The starting design was a 93-residue minibinder of three helices, set against the SsrA-binding protein of Pseudomonadota.

Target sequence: MSIIDNRKAFHDYFIEETYEAGLVLEGWEVKAIRAGRANIKEAYVILRGEELFILGMHISALQSASTHVETDPVRTRKLLMHAKEIAKLIGKVERAGFTLVPLDLHYAKGRIKATIGLAKGKKQYDKRESEKERDWERDKARLMRVKT

Starting binder sequence: SLERRLRRVLRAVRRAKHLGRRGRRRAKRRFRREIKRYNRLIDRFERKVKQLRKQRKHQGKKQKKQNKQQQQKLYHQIQKMSNLAAAMRLFLR

Folding the sequences together gives this model.
């Protein structure tokens, strides 16, 4: 049973494979997601230390959440997937230039789960990527300056 | 540039699979250093994303759009660095 879909992902990407993942969620996040207060359209899935995480997923706390609980709406959240599947994903994203995108949040067996897509962008670009790379190097240099 | 460096390291990971014993040891030392470097960059980029989110609350419409685009660029680079670090870590195992 779907909670939220990332329709833009299917528009922007060819989805080669899908994977189901659990999420490590706090109680306030579970309540907020069940109330439909989640947004995954601009979220990224990353591989870090043989683990899987979702970045930039926005969950808006319900007004009933305790004022003593930290409710960072965009905190990084761990995804749960079998180690064998994660190892396969590492190999696939390394070789073929695929990316990982969240496709939905849904209920499975009474728990909130995510569908993760192994995706490849539909539109390729040549000249604009060079310009983005130059712009990015300027921005990165500014970000990495410690004493400016 | 960061993109060119990422591509070079990715090629090095792919080639390392075919190295002999001495070459593999050298590659492992390099990859341990690169993993640490990329983890530090990822941490810095994550902090910048948080700063951008705070600044965005007080920005006008045009600046909010630029801010959001910068956040997406940072997330994209974090993803690339993380995937590459994961590949290097897999080689170390």
């Amino acid at each position: 049973m779907s909670i939220i879909d990332n329709r833009k992902a299917f528009h922007d990407y060819f989805i080669e494979e899908t994977y189901e993942a659990g999420l490590v969620l706090e109680g306030w996040e579970v309540k907020a997601i069940r109330a439909g207060r989640a947004n995954i359209k601009e979220a990224y899935v990353i591989l870090r230390g043989e683990e899987l995480f979702i970045l930039g997923m926005h969950i808006s706390a319900l007004q009933s959440a305790s004022t003593h609980v930290e409710t960072d709406p965009v905190r990084t959240r761990k995804l749960l997937m079998h180690a064998k599947e994660i190892a396969k994903l590492i190999g696939k994203v390394e070789r073929a230039g695929f990316t990982l995108v969240p496709l939905d949040l849904h209920y499975a067996k009474g728990r909130i789960k995510a569908t993760i897509g192994l995706a490849k962008g539909k539109k390729q670009y040549d000249k604009r990527e060079s310009e983005k790379e130059r712009d990015w190097e300027r921005d990165k240099a500014r970000l990495m300056r410690v004493k400016t | 540039s960061l993109e060119r460096r990422l591509r070079r390291v990715l090629r090095a990971v792919r080639r390392a699979k075919h190295l002999g014993r001495r070459g593999r040891r050298r590659a492992k030392r390099r990859f341990r250093r690169e993993i640490k470097r990329y983890n530090r960059l990822i941490d810095r980029f994550e902090r910048k994303v948080k700063q951008l989110r705070k600044q965005r609350k007080h920005q006008g419409k045009k600046q909010k759009k630029q801010n959001k685009q910068q956040q997406q660029k940072l997330y994209h680079q974090i993803q690339k660095m993380s995937n590459l670090a994961a590949a290097m870590r897999l080689f170390l195992r």

Every structure and binding outcome here was predicted by computer, and none was measured.

The binder's third helix lay across the target's strands, with Tyr75 and Ile78 against target Leu55 and Gln79 hydrogen bonded to target Val45, Thr99 and Leu100. On the second helix, Asp43 and Glu46 formed salt bridges with target Arg48, while Leu41 rested on target Met144. The first helix reached target Glu94, Glu133 and Glu137. Each candidate carried substitutions in the binder and was compared with its parent, the best design up to that point.

The first candidate combined Glu46Ile and Gln77Leu, and the predicted effect was positive. Position 46 gave up its salt bridge with target Arg48 to lie against target Leu55, while position 77 left target Trp136. The binder shifted, and its Arg53 and Arg56 paired with target Glu42. Isoleucine plausibly suited the nonpolar leucine better than a carboxylate would, although the two substitutions were not tested apart. This candidate became the parent.

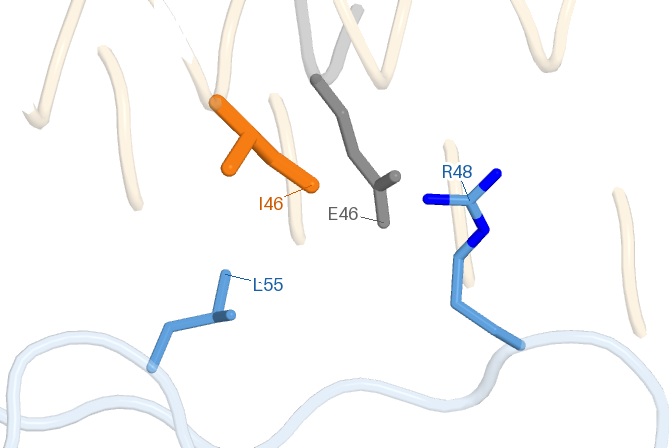
Glu46Ile beside target Arg48 and Leu55, with the old side chain in gray, the new one in orange and target residues in blue. Each close-up shows one of several predicted models, with close polar atoms joined by dashes; the text follows the consensus of the predictions, so the two can differ.

Ile78Phe with Lys80Asn made a far poorer predicted binder. On the third helix, position 78 moved from target Ile46 to target Leu55, and Asn80 lost the lysine's salt bridge with target Glu133. Either an ill-fitting ring or the missing charge pair could have been responsible, and neither substitution was kept.

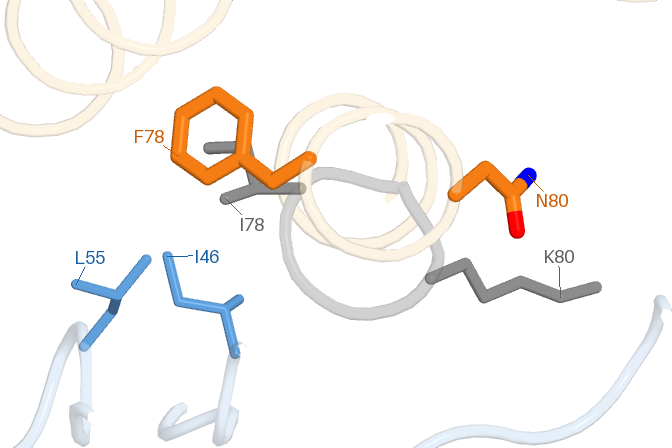
Ile78Phe and Lys80Asn with target Ile46 and Leu55, the old binder overlaid on the new pose.

Lys28Arg and Leu77Gln together were computed to be unfavorable. Position 28 had no lasting contact with the target in either form. The restored Gln77 lay against target Trp136 and hydrogen bonded to it, and binder Arg44 gained a hold on target Met144. These added contacts did not explain the decline, and the parent stayed.

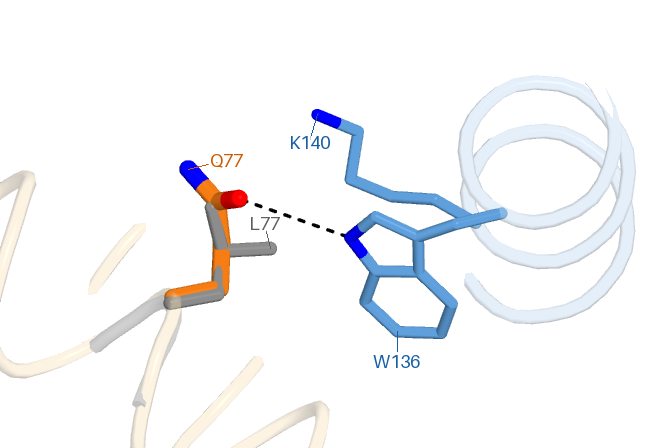
Leu77Gln with target Trp136 and Lys140, the old binder overlaid on the new pose.

His76Trp, Leu84Phe and Ala87Arg, all on the third helix, left predicted binding about the same. Trp76 reached target Lys132 and Trp136 where histidine had found no steady partner, and Arg87 added a salt bridge to its contact with target Glu94. Phe84, like the leucine, only grazed that glutamate. The new contacts may have merely repaid the cost of displacing water, and the set was not adopted.

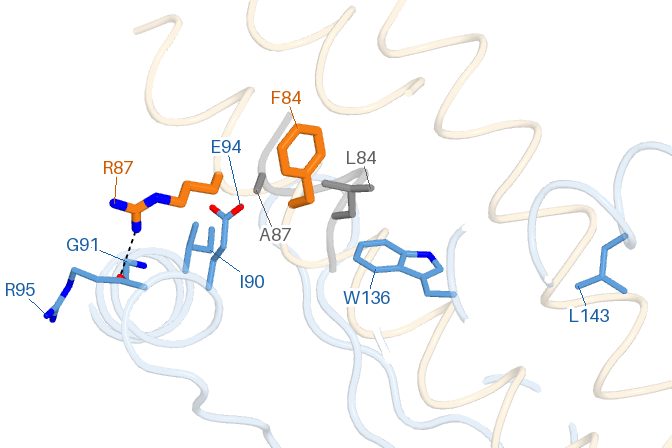
Ala87Arg and Leu84Phe, with target residues including Ile90, Glu94 and Arg95.

Pairing Asn39Tyr with Arg53Ser on the second helix had a neutral predicted effect. Asn39 had only brushed target Arg48, whereas Tyr39 leaned on it and hydrogen bonded to the backbone of target Gly49. Ser53 lost the arginine's salt bridge to target Glu42 and its bond to the backbone of target Gly56, and scarcely reached target Val74. A gain may have offset a loss, and the parent was retained.

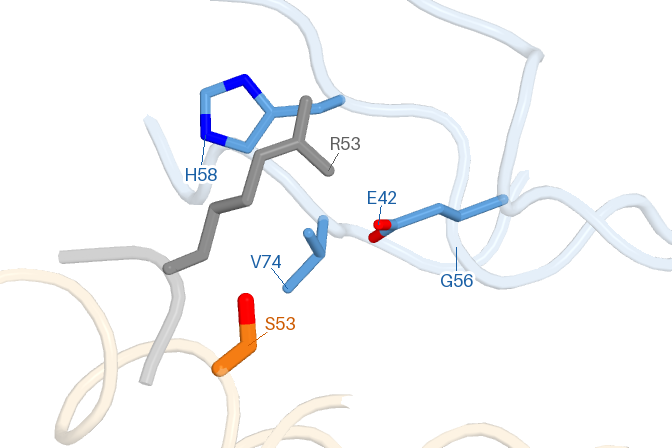
Arg53Ser with target Glu42, Gly56, His58 and Val74.

Tyr75Lys, Leu77Gln and Arg89Tyr were together predicted to stabilize the complex. In a shifted pose, Lys75 kept the tyrosine's contact with target Tyr44, left target Leu55 and Gly56, and hydrogen bonded to the backbone of target Glu42. Lysine suits such a site because its carbon chain can lie along a ring while its amine reaches a carbonyl. Tyr89 covered target Glu50 as well as Gly49, and Gln77 again bonded to target Trp136. Since Leu77Gln had also appeared in an unfavorable candidate, positions 75 and 89 were the likelier sources of the gain. All three substitutions passed into the new parent.

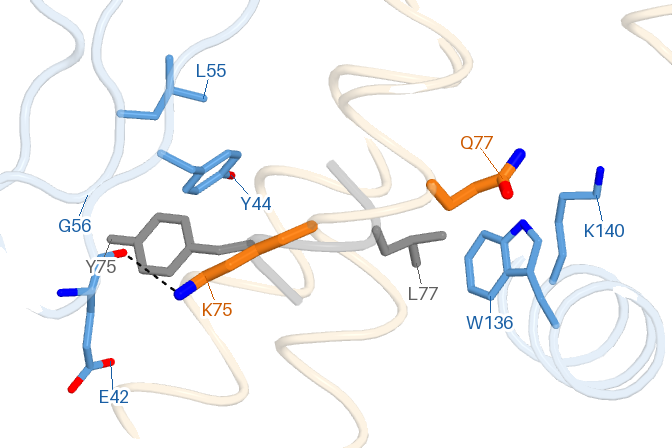
Tyr75Lys and Leu77Gln, with target residues including Glu42, Tyr44 and Trp136.

Leu10Arg, alone on the first helix, gave a better predicted binder. The leucine had no steady target contact in the parent, and the arginine only just reached target Glu94. So light a touch explained little, but opposite charges attract at a distance, and a positive side chain may have suited this acidic neighborhood. Arg10 was carried forward.

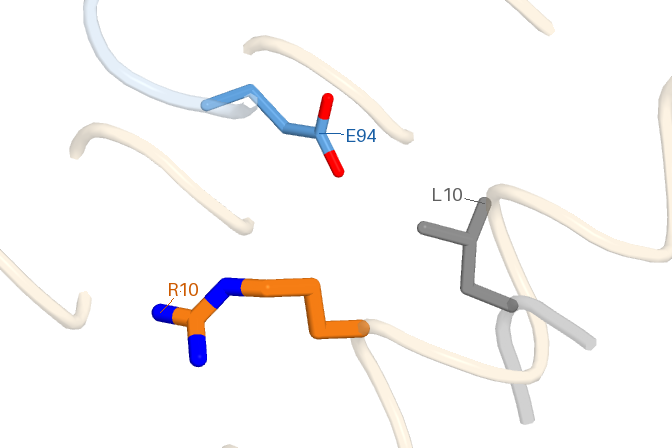
Leu10Arg near target Glu94, the old binder overlaid on the new pose.

Asp43Glu made no appreciable difference to predicted binding. Both acids formed a salt bridge from the second helix to target Arg48, which suggests that the flexible arginine could accommodate either length. The parent kept Asp43.

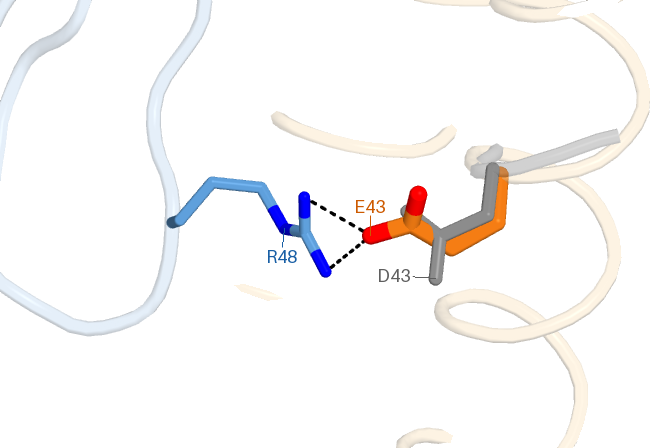
Asp43Glu beside target Arg48.

Phe45Tyr was computed to be roughly neutral. The ring, on the second helix, stayed against target Met144 and added contact and a hydrogen bond with target Lys140, while binder Leu41 slipped off that methionine. A bond to a lysine that water can also satisfy often brings little, which may be why the parent was not displaced.

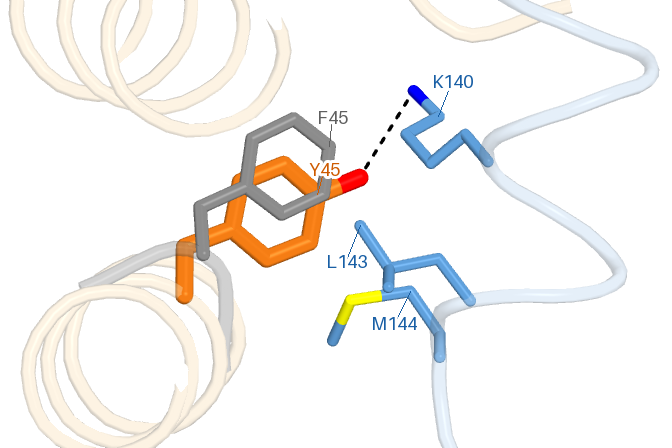
Phe45Tyr with target Lys140, Leu143 and Met144.

With Gln79His, Tyr89Ile and Leu90Met, predicted binding was essentially unchanged. His79 preserved the glutamine's hydrogen bonds to target Thr99 and the backbone of target Val45, lost the one to target Leu100, and lay against target Tyr44. Ile89 covered target Gly49 and Glu50 as tyrosine had, and Met90 kept the leucine's contacts with target Glu50 and Ile90 while adding target Ala87. Each replacement seemed to do much of its predecessor's job, and none was carried forward.

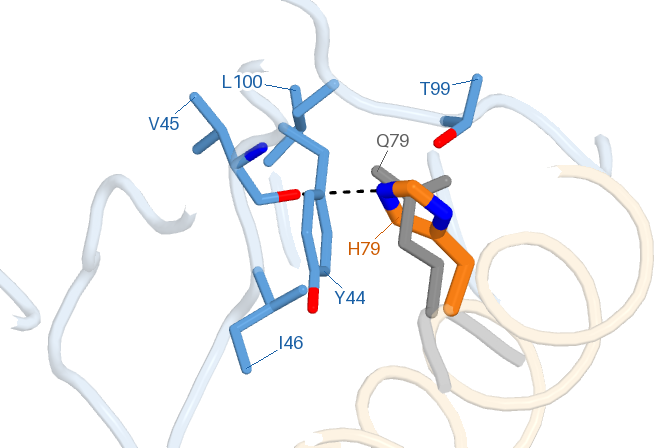
Gln79His with target Tyr44, Val45, Ile46, Thr99 and Leu100.

For Ile46Glu, Ala86Ser and Leu90Asn, the predicted effect was negative. Glu46 remained against target Leu55 and hydrogen bonded to target Thr76. Ser86 kept the alanine's place on target Leu47 and Ile90 and bonded to the backbone of target Gly49, while Asn90 lost target Ile90 and only skimmed target Glu50. All three put polar groups where nonpolar ones had met hydrophobic side chains, probably at a cost the new bonds could not repay. The parent stood.

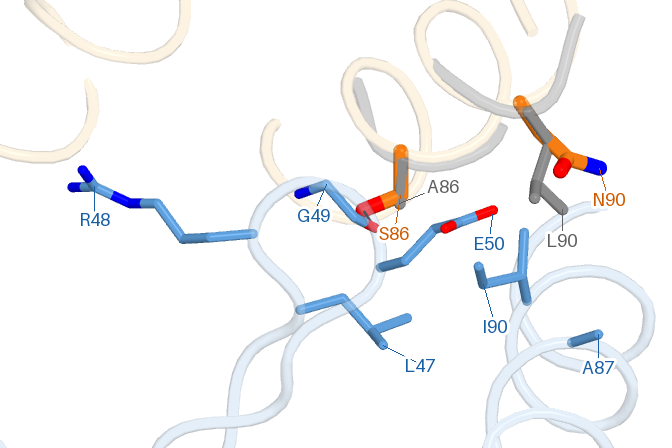
Ala86Ser and Leu90Asn, with target residues including Leu47, Gly49, Glu50 and Ile90.

Arg10Ala with Leu41Tyr was predicted to destabilize the complex greatly. Ala10 removed the charge near target Glu94, and Tyr41 lost the leucine's contact with target Met144 without finding another. The binder moved, and its Arg53 and Lys75 lost their hydrogen bonds to the target backbone. The result agreed with the earlier benefit of Arg10, but the bulkier residue at 41 could have contributed too. Both substitutions were dropped.

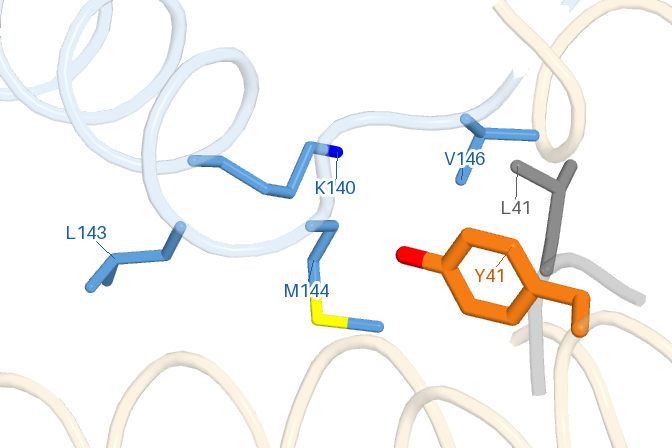
Leu41Tyr with target Lys140, Leu143, Met144 and Val146.

The candidate bearing Ile78Trp, Gln79Arg and Ala87Met was a much poorer predicted binder. Ile78 had touched target Tyr44, and the tryptophan spread further, over target Thr99, Leu100 and Val101, while bonding to the backbone of target Val45. Arg79 exchanged the glutamine's bonds to the strands for one to target Tyr13, and Met87 stayed on target Glu94. The large ring appeared to take over the glutamine's site, in a shifted pose that lost contacts with target Trp136, Leu143 and Met144. The parent was unchanged.

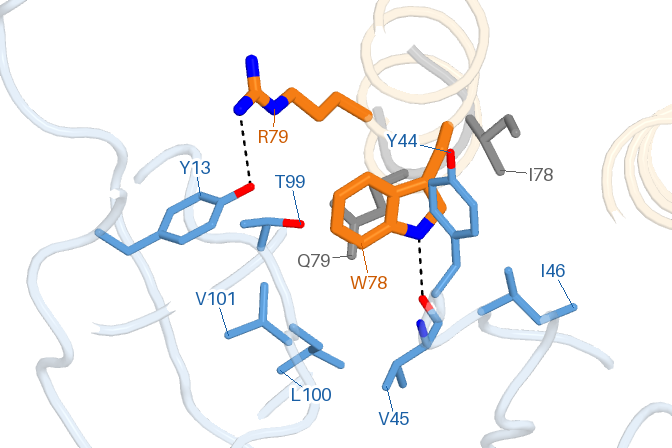
Ile78Trp and Gln79Arg, with target residues including Tyr13, Tyr44, Val45 and Thr99.

Arg44Lys and Asn83Phe came out about level with the parent in predicted binding. Lys44 settled on target Met144, which the arginine had only brushed. Asn83 had touched target Val93, and phenylalanine also reached target Leu47, Ile90 and Leu100. This hydrophobic patch evidently had room for a ring, though the contacts did not reveal why filling it brought no gain. Neither was kept.

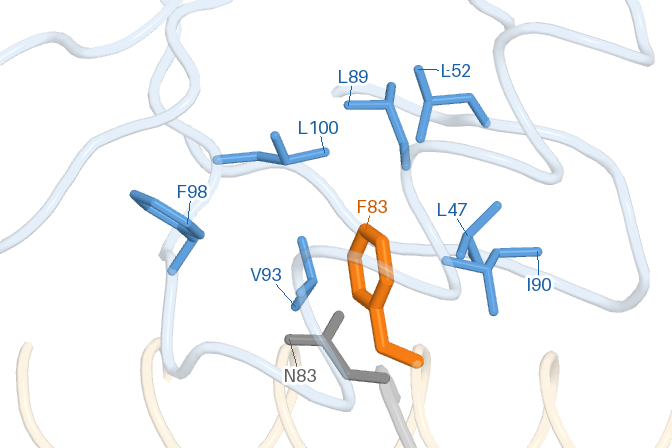
Asn83Phe, with target residues including Leu47, Ile90, Val93 and Leu100.

Leu41Phe plus Arg53Pro was computed to be strongly unfavorable. Phe41 still met target Met144, but Pro53 lost the arginine's links to target Glu42 and Gly56. The pose shifted, separating binder Ile46 from target Leu55 and binder Arg56 from target Glu42. Serine at 53 had shed the same links in a neutral candidate, so proline's tendency to disrupt a helix was a likelier cause than those links alone. A cost from Phe41 could not be excluded, and the pair was set aside.

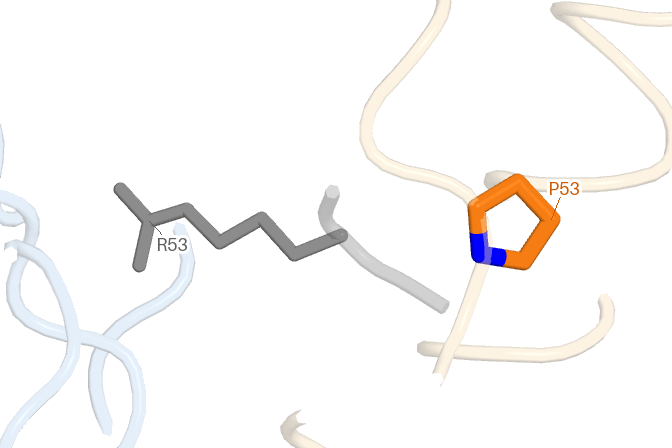
Arg53Pro, the old binder overlaid on the new pose, with no target residue near enough to draw.

Arg44Val had little predicted effect. The arginine had grazed target Leu143, Met144 and Val146, and valine grazed only the first of these. Binder Lys48 and Lys73 also lost their contacts with target Leu143 and Trp136. As with lysine earlier, position 44 behaved like a tolerant site on the rim of the interface. The parent kept its arginine.

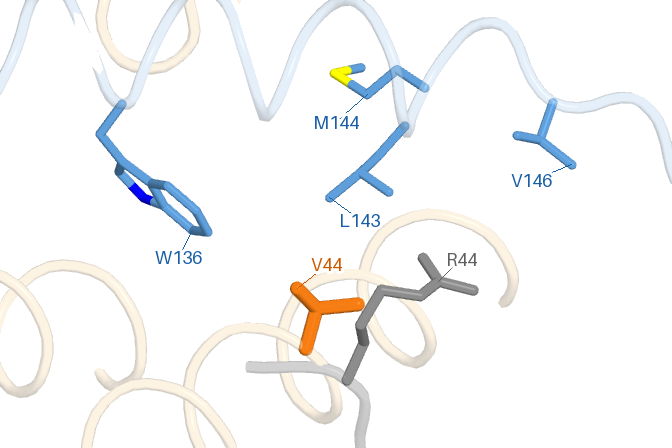
Arg44Val with target Trp136, Leu143, Met144 and Val146.

Leu2Val, Asn39Trp and Ile46Val produced a poorer predicted binder. Val2 lost the leucine's contacts with target Lys140 and Met144 and hardly reached target Trp136. Trp39 lay against target Ile46 and Arg48, where asparagine had only brushed the arginine, and Val46 still touched target Leu55. Shortening two hydrophobic side chains may have loosened the fit, but their effects could not be separated from that of the tryptophan.

The parent that arose from Leu10Arg therefore remained the best design overall. It differed from the start by Leu10Arg, Glu46Ile, Tyr75Lys and Arg89Tyr, with position 77 back at glutamine.

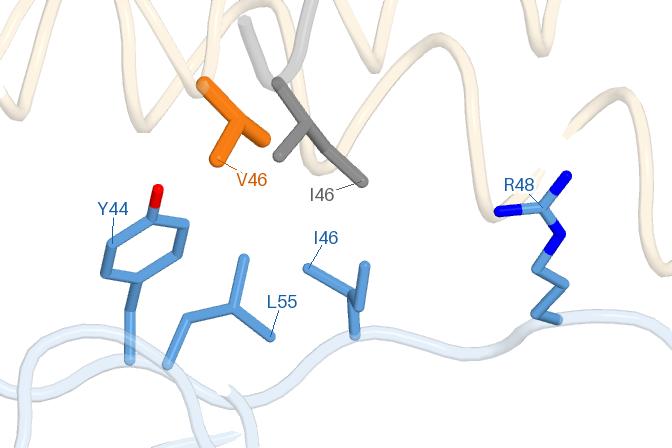
Ile46Val with target Tyr44, Ile46, Arg48 and Leu55.

Final binder sequence: SLERRLRRVRRAVRRAKHLGRRGRRRAKRRFRREIKRYNRLIDRFIRKVKQLRKQRKHQGKKQKKQNKQQQQKLKHQIQKMSNLAAAMYLFLR

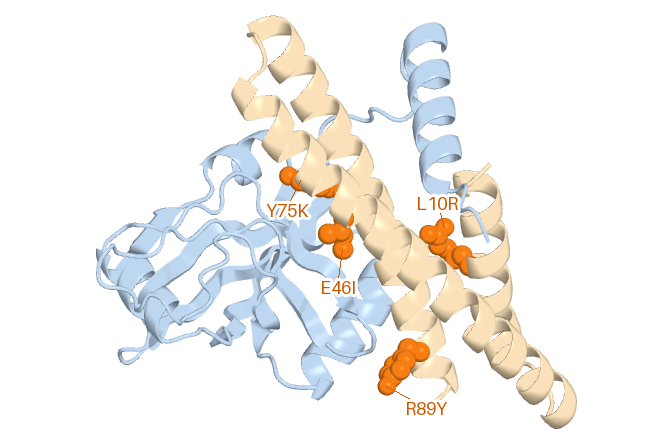
The whole final complex, with the target in pale blue, the binder in pale orange and the side chains that differ from the start as orange spheres.

This design was a far better predicted binder than the start, and its interface was modelled with confidence. Of its four substitutions, only Leu10Arg was tested alone, so most of the preferences that follow are inferences from combinations.

Across the target's strands and the neighboring hydrophobic patch, the predictions favored aliphatic binder side chains: Ile46 on target Leu55, Ile78 on target Tyr44, and Ala86 and Leu90 on target Ile90. Leu2 and Leu41 played the same part against target Met144. Among these nonpolar contacts, binder position 79 was best served by a side chain able to hydrogen bond to the strands, either glutamine or apparently histidine, and position 89 by an uncharged tyrosine or isoleucine over target Gly49 and Glu50. Around them the predictions favored complementary charge, with binder Arg10 and Arg14 toward target Glu94, binder Arg53, Arg56 and Lys75 toward target Glu42, and either acid at binder position 43 for target Arg48.

The predictions went against candidates with aromatic rings at binder positions 41 or 78, arginine at 79, proline within the second helix, shorter side chains at 2 and 46, or polar groups at 46, 86 and 90 together. Extra contacts at positions 45, 76, 83 and 87 brought no clear benefit. What they favored was a binder that matched the size and polarity of each site while preserving the contacts around it.